A phenylalanine one place from the C-terminus stood out in the site on H/ACA ribonucleoprotein complex subunit 2, its aromatic ring sharing the surface with a proline-rich N-terminal loop and a helical face of mixed nonpolar and acidic residues.

Target sequence: MQKVEAPRIKPSPIADAKLQTKILDLLRQALNYKQLKKGANEVLKNLDKGICELVILAADCDPIEIVANIPIKCEEKNVSYCFVSTQASLGRACGISRPVVAASIVQSEGSQLRTQIIEMKDLIDQLFI

The starting design was a 63-residue minibinder with two helices: NMIEENKQQLELIKAAVIKLGEDLLRGSGSEEARRKAEKLFSSAEKAAKAFKKKIARVEKLRQ

The two are predicted to dock like this:
């Protein structure tokens, strides 16, 4: 029985304002090229399929446990991820007015975004140090 | 320090996943529970290994 309080997960790493602007702009472009998927369940599904290039989470998701398994899956699958400040901003970048807690850019053959995605992965991975 | 914060975060998430696997085994001796727990332990171990490689790569670029 028992129980002991479960470990608390916090949103980390969080993009600073300059990086967040670049991330949200890339998400808008990914939407135009139909490479953007939104929603925590859709992101998890695409991580399992192995087609995610990177994942963006919302730091103001409450409780954060709703998305807690996404960082583990991203680390397991070697997919770059980070948090942006709000669900509202992430939702607007996904082209909708409602808040979004998780979104991913998925791979596409011959994508015009390839170079930008690679550069963004490097910027995101540097947040971990 | 972001390195330390992110290491702590991953350890918290890993511990939660391991605890879930242990709770599954404690609640049932079934083969299904055993397989689910083994997948959780494996996922946590794979994530921890991948994280160490990522940090090493990124620290190298910083030098």
């Amino acid at each position: 029985m028992q129980k002991v309080e479960a470990p608390r997960i916090k949103p980390s790493p969080i993009a600073d304002a300059k990086l967040q602007t670049k991330i949200l702009d890339l998400l808008r472009q990914a939407l135009n090229y139909k490479q953007l998927k939104k929603g925590a369940n859709e992101v998890l599904k695409n991580l399992d399929k192995g087609i995610c290039e990177l994942v963006i989470l919302a730091a103001d998701c409450d409780p954060i446990e709703i998305v807690a398994n996404i960082p583990i899956k991203c680390e397991e699958k070697n997919v770059s991820y980070c948090f942006v400040s709000t669900q509202a901003s992430l939702g607007r970048a996904c082209g909708i007015s409602r808040p979004v807690v998780a979104a991913s850019i998925v791979q596409s053959e011959g994508s015009q975004l390839r170079t930008q995605i690679i550069e963004m992965k490097d910027l995101i991975d540097q947040l971990f140090i | 320090n972001m390195i330390e914060e992110n290491k702590q975060q991953l350890e918290l998430i890993k511990a939660a996943v391991i605890k879930l696997g242990e709770d599954l085994l404690r609640g049932s001796g079934s083969e299904e529970a055993r397989r689910k727990a083994e997948k959780l332990f494996s996922s946590a171990e794979k994530a921890a290994k991948a994280f160490k490689k990522k940090i090493a790569r990124v620290e190298k670029l910083r030098q």

All structures and effects on binding described here were computed, and none was measured in an experiment. Each candidate was made from the template, meaning the best design up to that point, and all mutations were in the binder.

The first candidate, K54N, had lower predicted affinity than the starting design. Lys54, on the binder's second helix, had formed a salt bridge with target Glu75. The mutant could not be placed reliably on the target, but a short, neutral asparagine could not have supplied that charge pairing, which probably accounted for the loss.

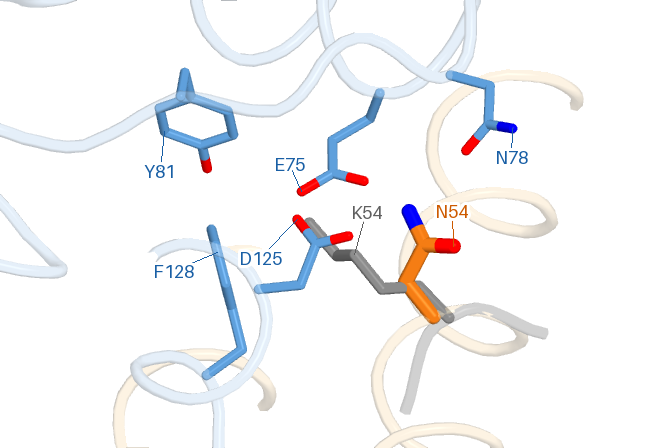
K54N is overlaid on the template's pose near target Glu75 and Phe128, with the old side chain in gray, the new one in orange and target residues in blue. These views use one predicted model apiece and draw its polar contacts as dashes; some don't hold up in repeat predictions, and the text doesn't count them.

Combining N6A, K54R and R62L also lowered predicted affinity. In the template, binder Asn6 hydrogen-bonded to target Ser12 and lay against Phe128, while binder Arg62 rested on target Ile129. No dependable complex emerged for the candidate. Alanine gave up a hydrogen-bonding group and arginine kept the charge at position 54, but the three effects could not be separated.

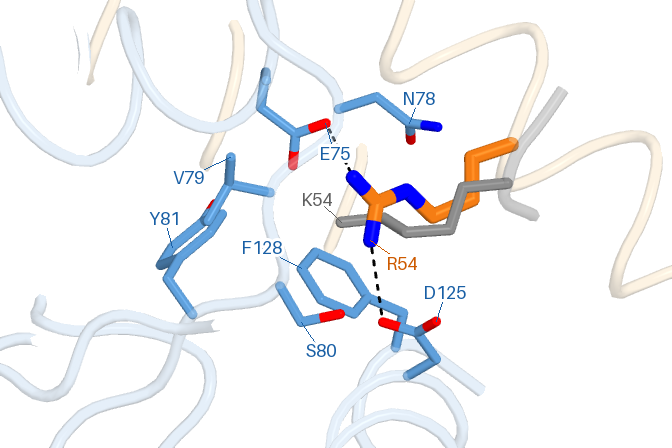
K54R is shown with target Glu75, Tyr81, Asp125 and Phe128.

With Q9D, L12E and I55F, predicted affinity was again lower. On the first helix, Gln9 had donated a hydrogen bond to the backbone of target Lys10, and Leu12 had covered target Pro7. Binder Ile55 had only grazed target Phe128. The new binding geometry was uncertain. Carboxylates seemed poor substitutes for an amide and a nonpolar side chain, though the added ring could also have contributed.

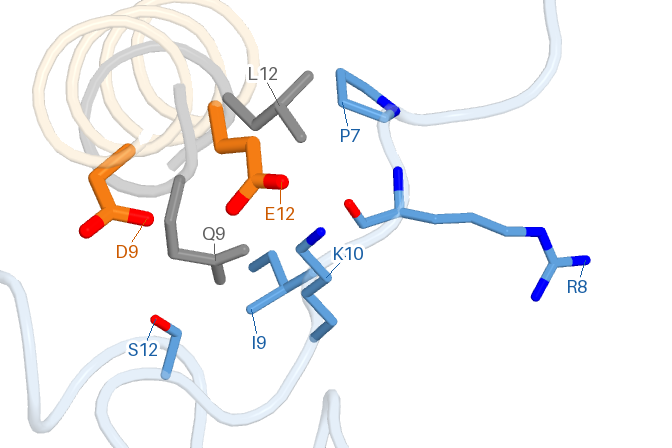
Q9D and L12E are overlaid on the template's pose beside target Pro7, Arg8, Ile9 and Lys10.

L10F gave much higher predicted affinity. Leu10, on the first helix, had scarcely reached target Ile72 and Glu75, whereas phenylalanine packed against both. Binder Val17 also gained a contact with target Ala68. The larger ring probably filled space left open over the target helix, covering the isoleucine and the nonpolar stem of the glutamate. This candidate became the template.

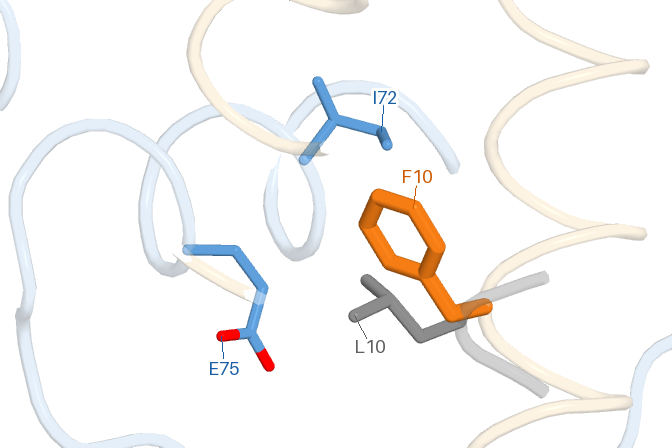
L10F is shown with target Ile72 and Glu75.

Predicted affinity fell with S43T. Ser43, on the second helix, had hydrogen-bonded to target Glu76. Threonine sat against target Ile72 and Glu76 without making that bond, suggesting that the extra methyl group did not repay the lost polar contact in this template.

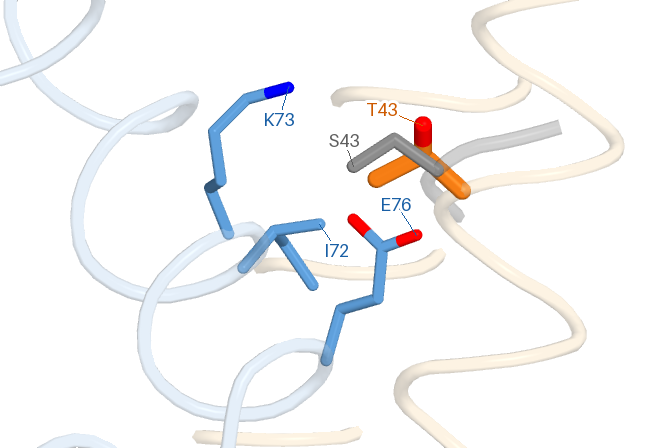
S43T appears beside target Ile72, Lys73 and Glu76.

The candidate carrying I13F, A47K and K54R had far lower predicted affinity. Binder Ile13 had nestled among target Ile9, Ala68, Pro71 and Ile72, and binder Ala47 had fitted against target Ile72, Glu75 and Glu76. No trustworthy arrangement was found afterward. A rigid ring at position 13 or a long lysine at 47 might have disrupted the fit, but neither was isolated from the other or from the change to the Glu75 partner at binder position 54.

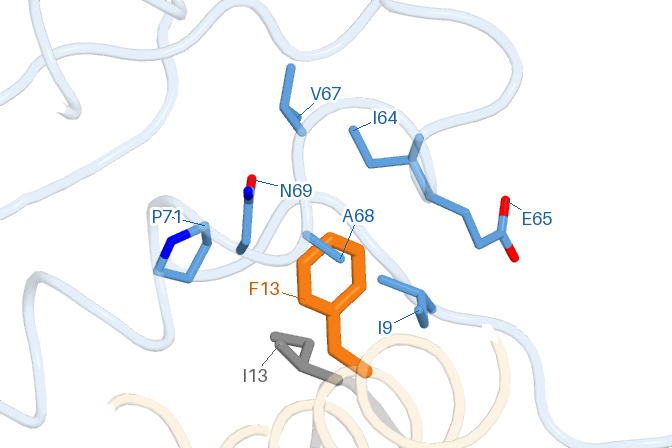
I13F is superimposed on the template's pose among target Ile9, Ala68, Asn69 and Pro71.

A44G lowered predicted affinity. Alanine and glycine alike only brushed target Ile72, so the contacts did not explain the result. Glycine's flexibility may have made the binder's second helix less stable.

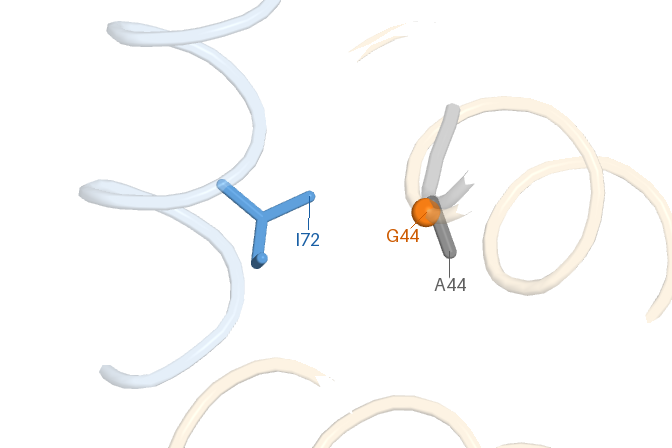
A44G is shown next to target Ile72.

For I13R, predicted affinity was much higher. Arginine retained the isoleucine's packing with target Ile9, Ala68, Pro71 and Ile72, and added hydrogen bonds to target Tyr81 and the backbone of Lys10 and Ser12. Its aliphatic stem apparently served the nonpolar part of the pocket while its guanidinium reached polar groups beyond. Binder Val17 lost its contact with target Ala68. Arg13 joined Phe10 in the template.

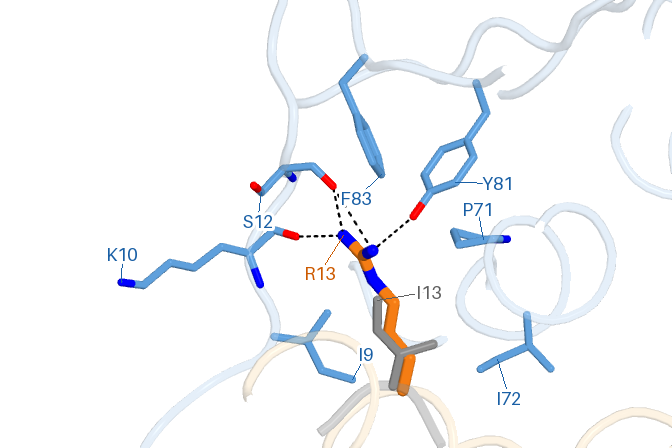
I13R is shown among target Ile9, Lys10, Ser12, Pro71, Ile72 and Tyr81.

K54V sent predicted affinity sharply lower. The lysine had still been paired with target Glu75, and the valine variant had no well-defined placement. As with asparagine, the likely cause was removal of a long, positive side chain, perhaps compounded by valine's weak preference for helices.

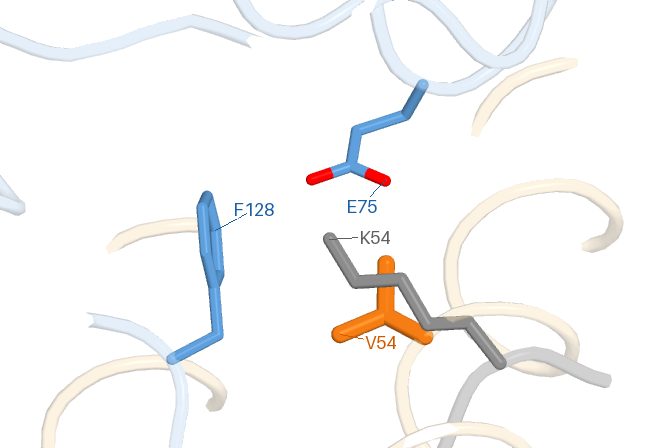
K54V appears with target Glu75 and Phe128.

N6I left predicted affinity essentially unchanged. In this template, Asn6 touched target Phe128 and hydrogen-bonded to its backbone. Isoleucine kept only the packing, and binder Arg13 lost contact with target Ala68. A more hydrophobic neighbor for the ring may have offset the missing bond. The template kept Asn6.

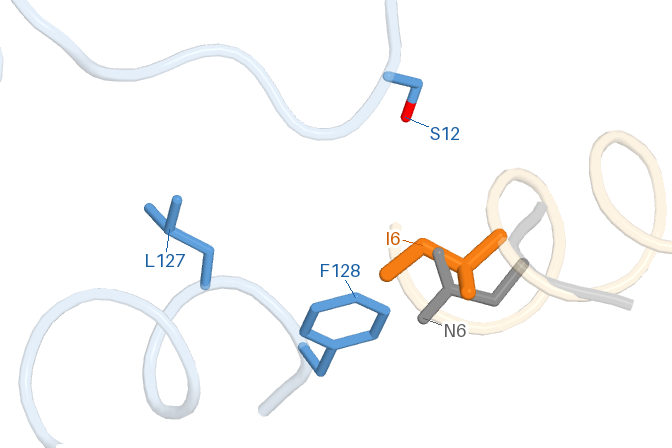
N6I is shown near target Ser12, Leu127 and Phe128.

S43T, now tried in the template containing Arg13, gave about the same predicted affinity. The serine's hydrogen bond to target Glu76 was replaced by one to target Lys73, and threonine packed against both residues. Finding another hydrogen-bond partner could explain why the mutation was tolerated this time. It was not carried forward.

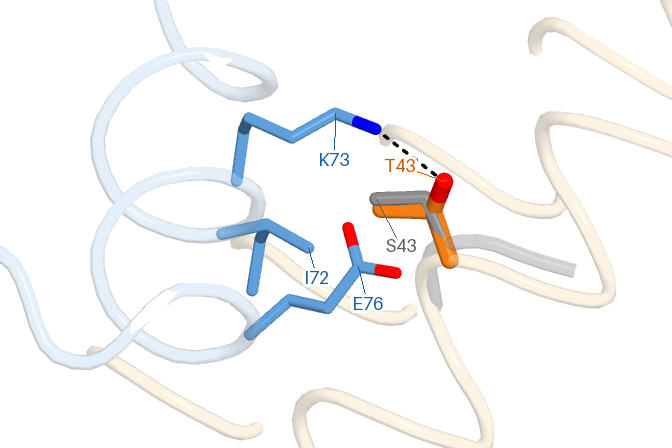
S43T is drawn with target Ile72, Lys73 and Glu76.

Together, L20M, K54R and V58L produced higher predicted affinity. Neither Leu20 nor Val58 of the binder had held a consistent contact, but Met20 reached target Asn69 and Leu58 met target Ile129. Binder Arg54 preserved the salt bridge with target Glu75 and also leaned on Phe128. Longer side chains seemed to extend the packing at both ends of the interface, although this candidate alone could not apportion the gain. All three mutations entered the template.

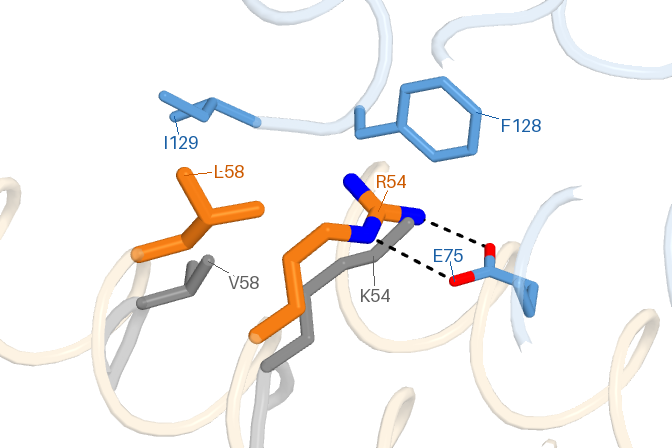
K54R and V58L are shown with target Glu75, Phe128 and Ile129.

Predicted affinity held steady with M2N, N6H and R54K. Binder Asn2 kept the methionine's contact with target Ile129 and added a hydrogen bond to its backbone. Binder His6 packed against target Pro13 and Phe128 but lacked the asparagine's backbone bond, while Lys54 maintained the bridge to target Glu75. Gains and losses may have cancelled, and the template stayed as it was.

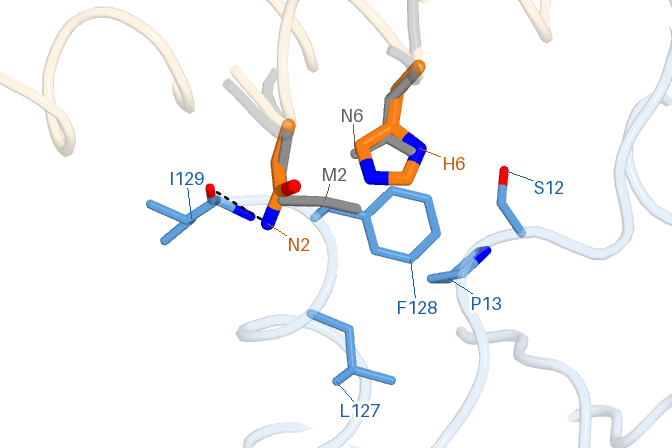
M2N and N6H appear beside target Ser12, Pro13, Phe128 and Ile129.

K46R made no appreciable difference to predicted affinity. Binder Lys46 had rested against target Glu76, and arginine added a salt bridge to that contact. The pairing may have earned little more than it cost to draw the charges away from water. Lys46 was retained.

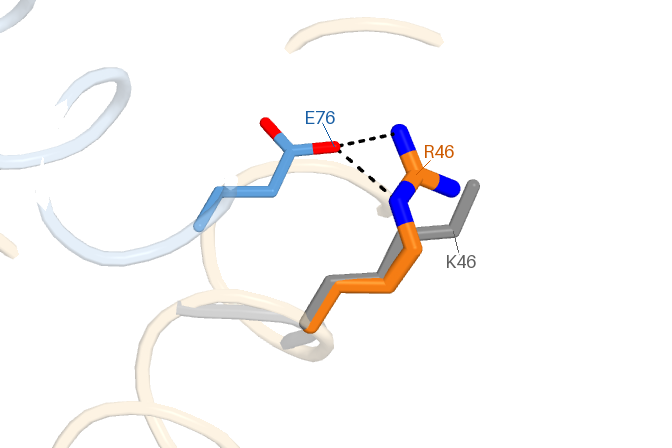
K46R is shown with target Glu76.

Tested alone, the reversion R54K left predicted affinity about level. Lysine, like arginine, bridged to target Glu75 and touched Phe128, and binder Leu58 picked up a contact with that same ring. Either positive residue therefore appeared adequate, suggesting that K54R had not been the main source of the earlier combined gain. Arg54 remained in the template.

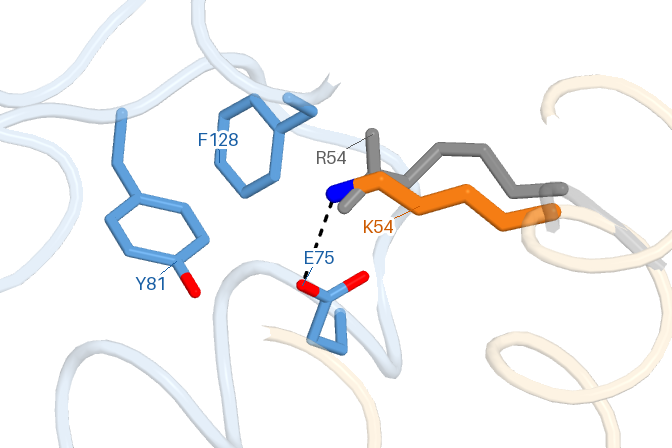
R54K is drawn near target Glu75, Tyr81 and Phe128.

A44D resulted in far lower predicted affinity. Binder Ala44 had made only glancing contact with target Ile72, and the mutant yielded no credible bound structure. Aspartate would probably have put a negative charge beside that nonpolar residue and near target Glu75 and Glu76. Like glycine, it was also a poorer helix former than alanine.

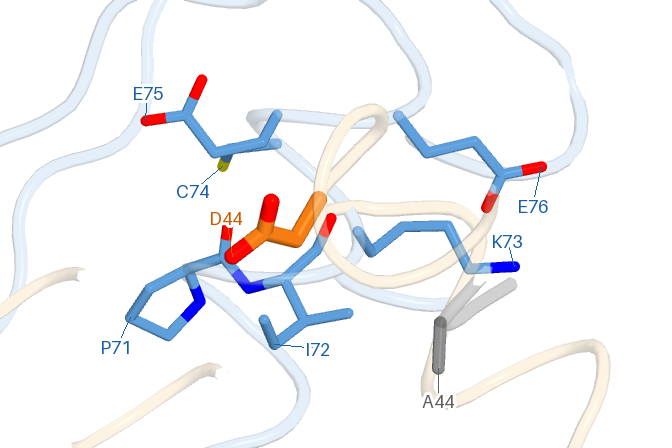
A44D is overlaid on the template's pose near target Ile72, Lys73, Glu75 and Glu76.

After M20Q, predicted affinity was similar to the template's. Methionine had packed against target Asn69, whereas glutamine only skimmed target Glu65 and Asn69. Close packing at this edge thus seemed to matter little, and the mutation was not kept.

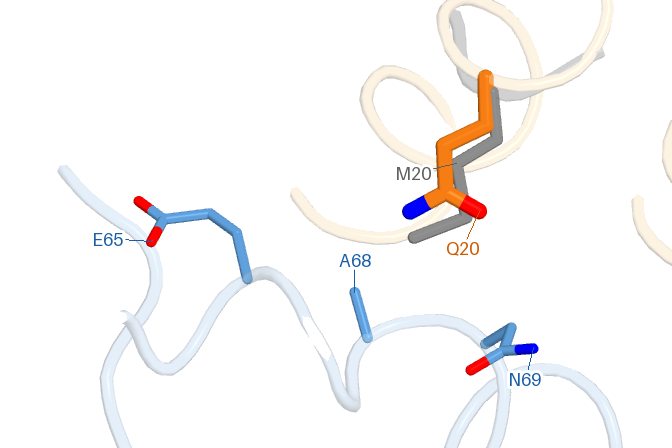
M20Q is shown with target Glu65, Ala68 and Asn69.

The combination of I3M, F10M and R13S had much lower predicted affinity. Binder Met10 still touched target Glu75 but no longer Ile72. Binder Ser13 reached only target Ile72, losing the arginine's packing with Ile9 and Pro71 and its hydrogen bonds to the loop and Tyr81. Elsewhere, hydrogen bonds from binder Glu5 to target Ser12 and from binder Gln9 to the target Arg8 backbone disappeared, as did a salt bridge between binder Lys39 and target Asp48. Binder Met3 packed more fully on target Ile129 than isoleucine had, and binder Leu58 gained target Asp125, but these did not compensate. The earlier single mutations pointed to positions 10 and 13 as the likely causes, in unknown shares.

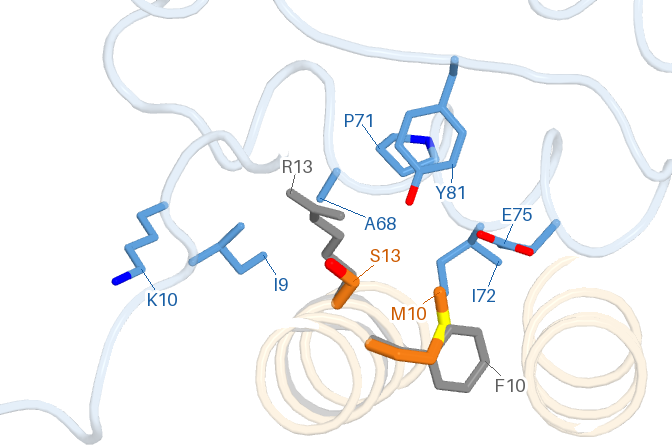
R13S and F10M are shown among target Ile9, Lys10, Pro71, Ile72, Glu75 and Tyr81.

The best design overall was the template carrying L10F, I13R, L20M, K54R and V58L. Its predicted affinity was far higher than the starting design's, and its interface was modelled with confidence.

Final sequence: NMIEENKQQFELRKAAVIKMGEDLLRGSGSEEARRKAEKLFSSAEKAAKAFKKRIARLEKLRQ

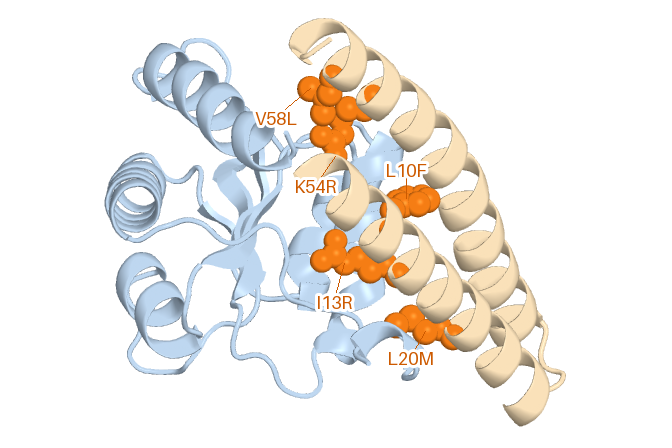
The whole final complex is shown with the target in pale blue, the binder in pale orange and the side chains that differ from the start as orange spheres.

The predictions favored a binder anchored by two residues on its first helix: an aromatic ring at position 10 over target Ile72 and Glu75, and an arginine at 13 that combined nonpolar packing with hydrogen bonds to the target's loop backbone and Tyr81. On the second helix, they favored lysine or arginine at 54 to pair with target Glu75, and alanine at 44. The best design also kept a small residue at 47 and a serine at 43 bonded to target Glu76, and reached target Ile129 with leucine at 58, although 47 and 58 were changed only in combinations. Binder positions 2, 6, 20 and 46 were more forgiving. The predictions disfavored short, neutral side chains at 54 and glycine or aspartate at 44 and, on the evidence of combined mutations, acidic residues at 9 and 12 or smaller replacements for the two anchors.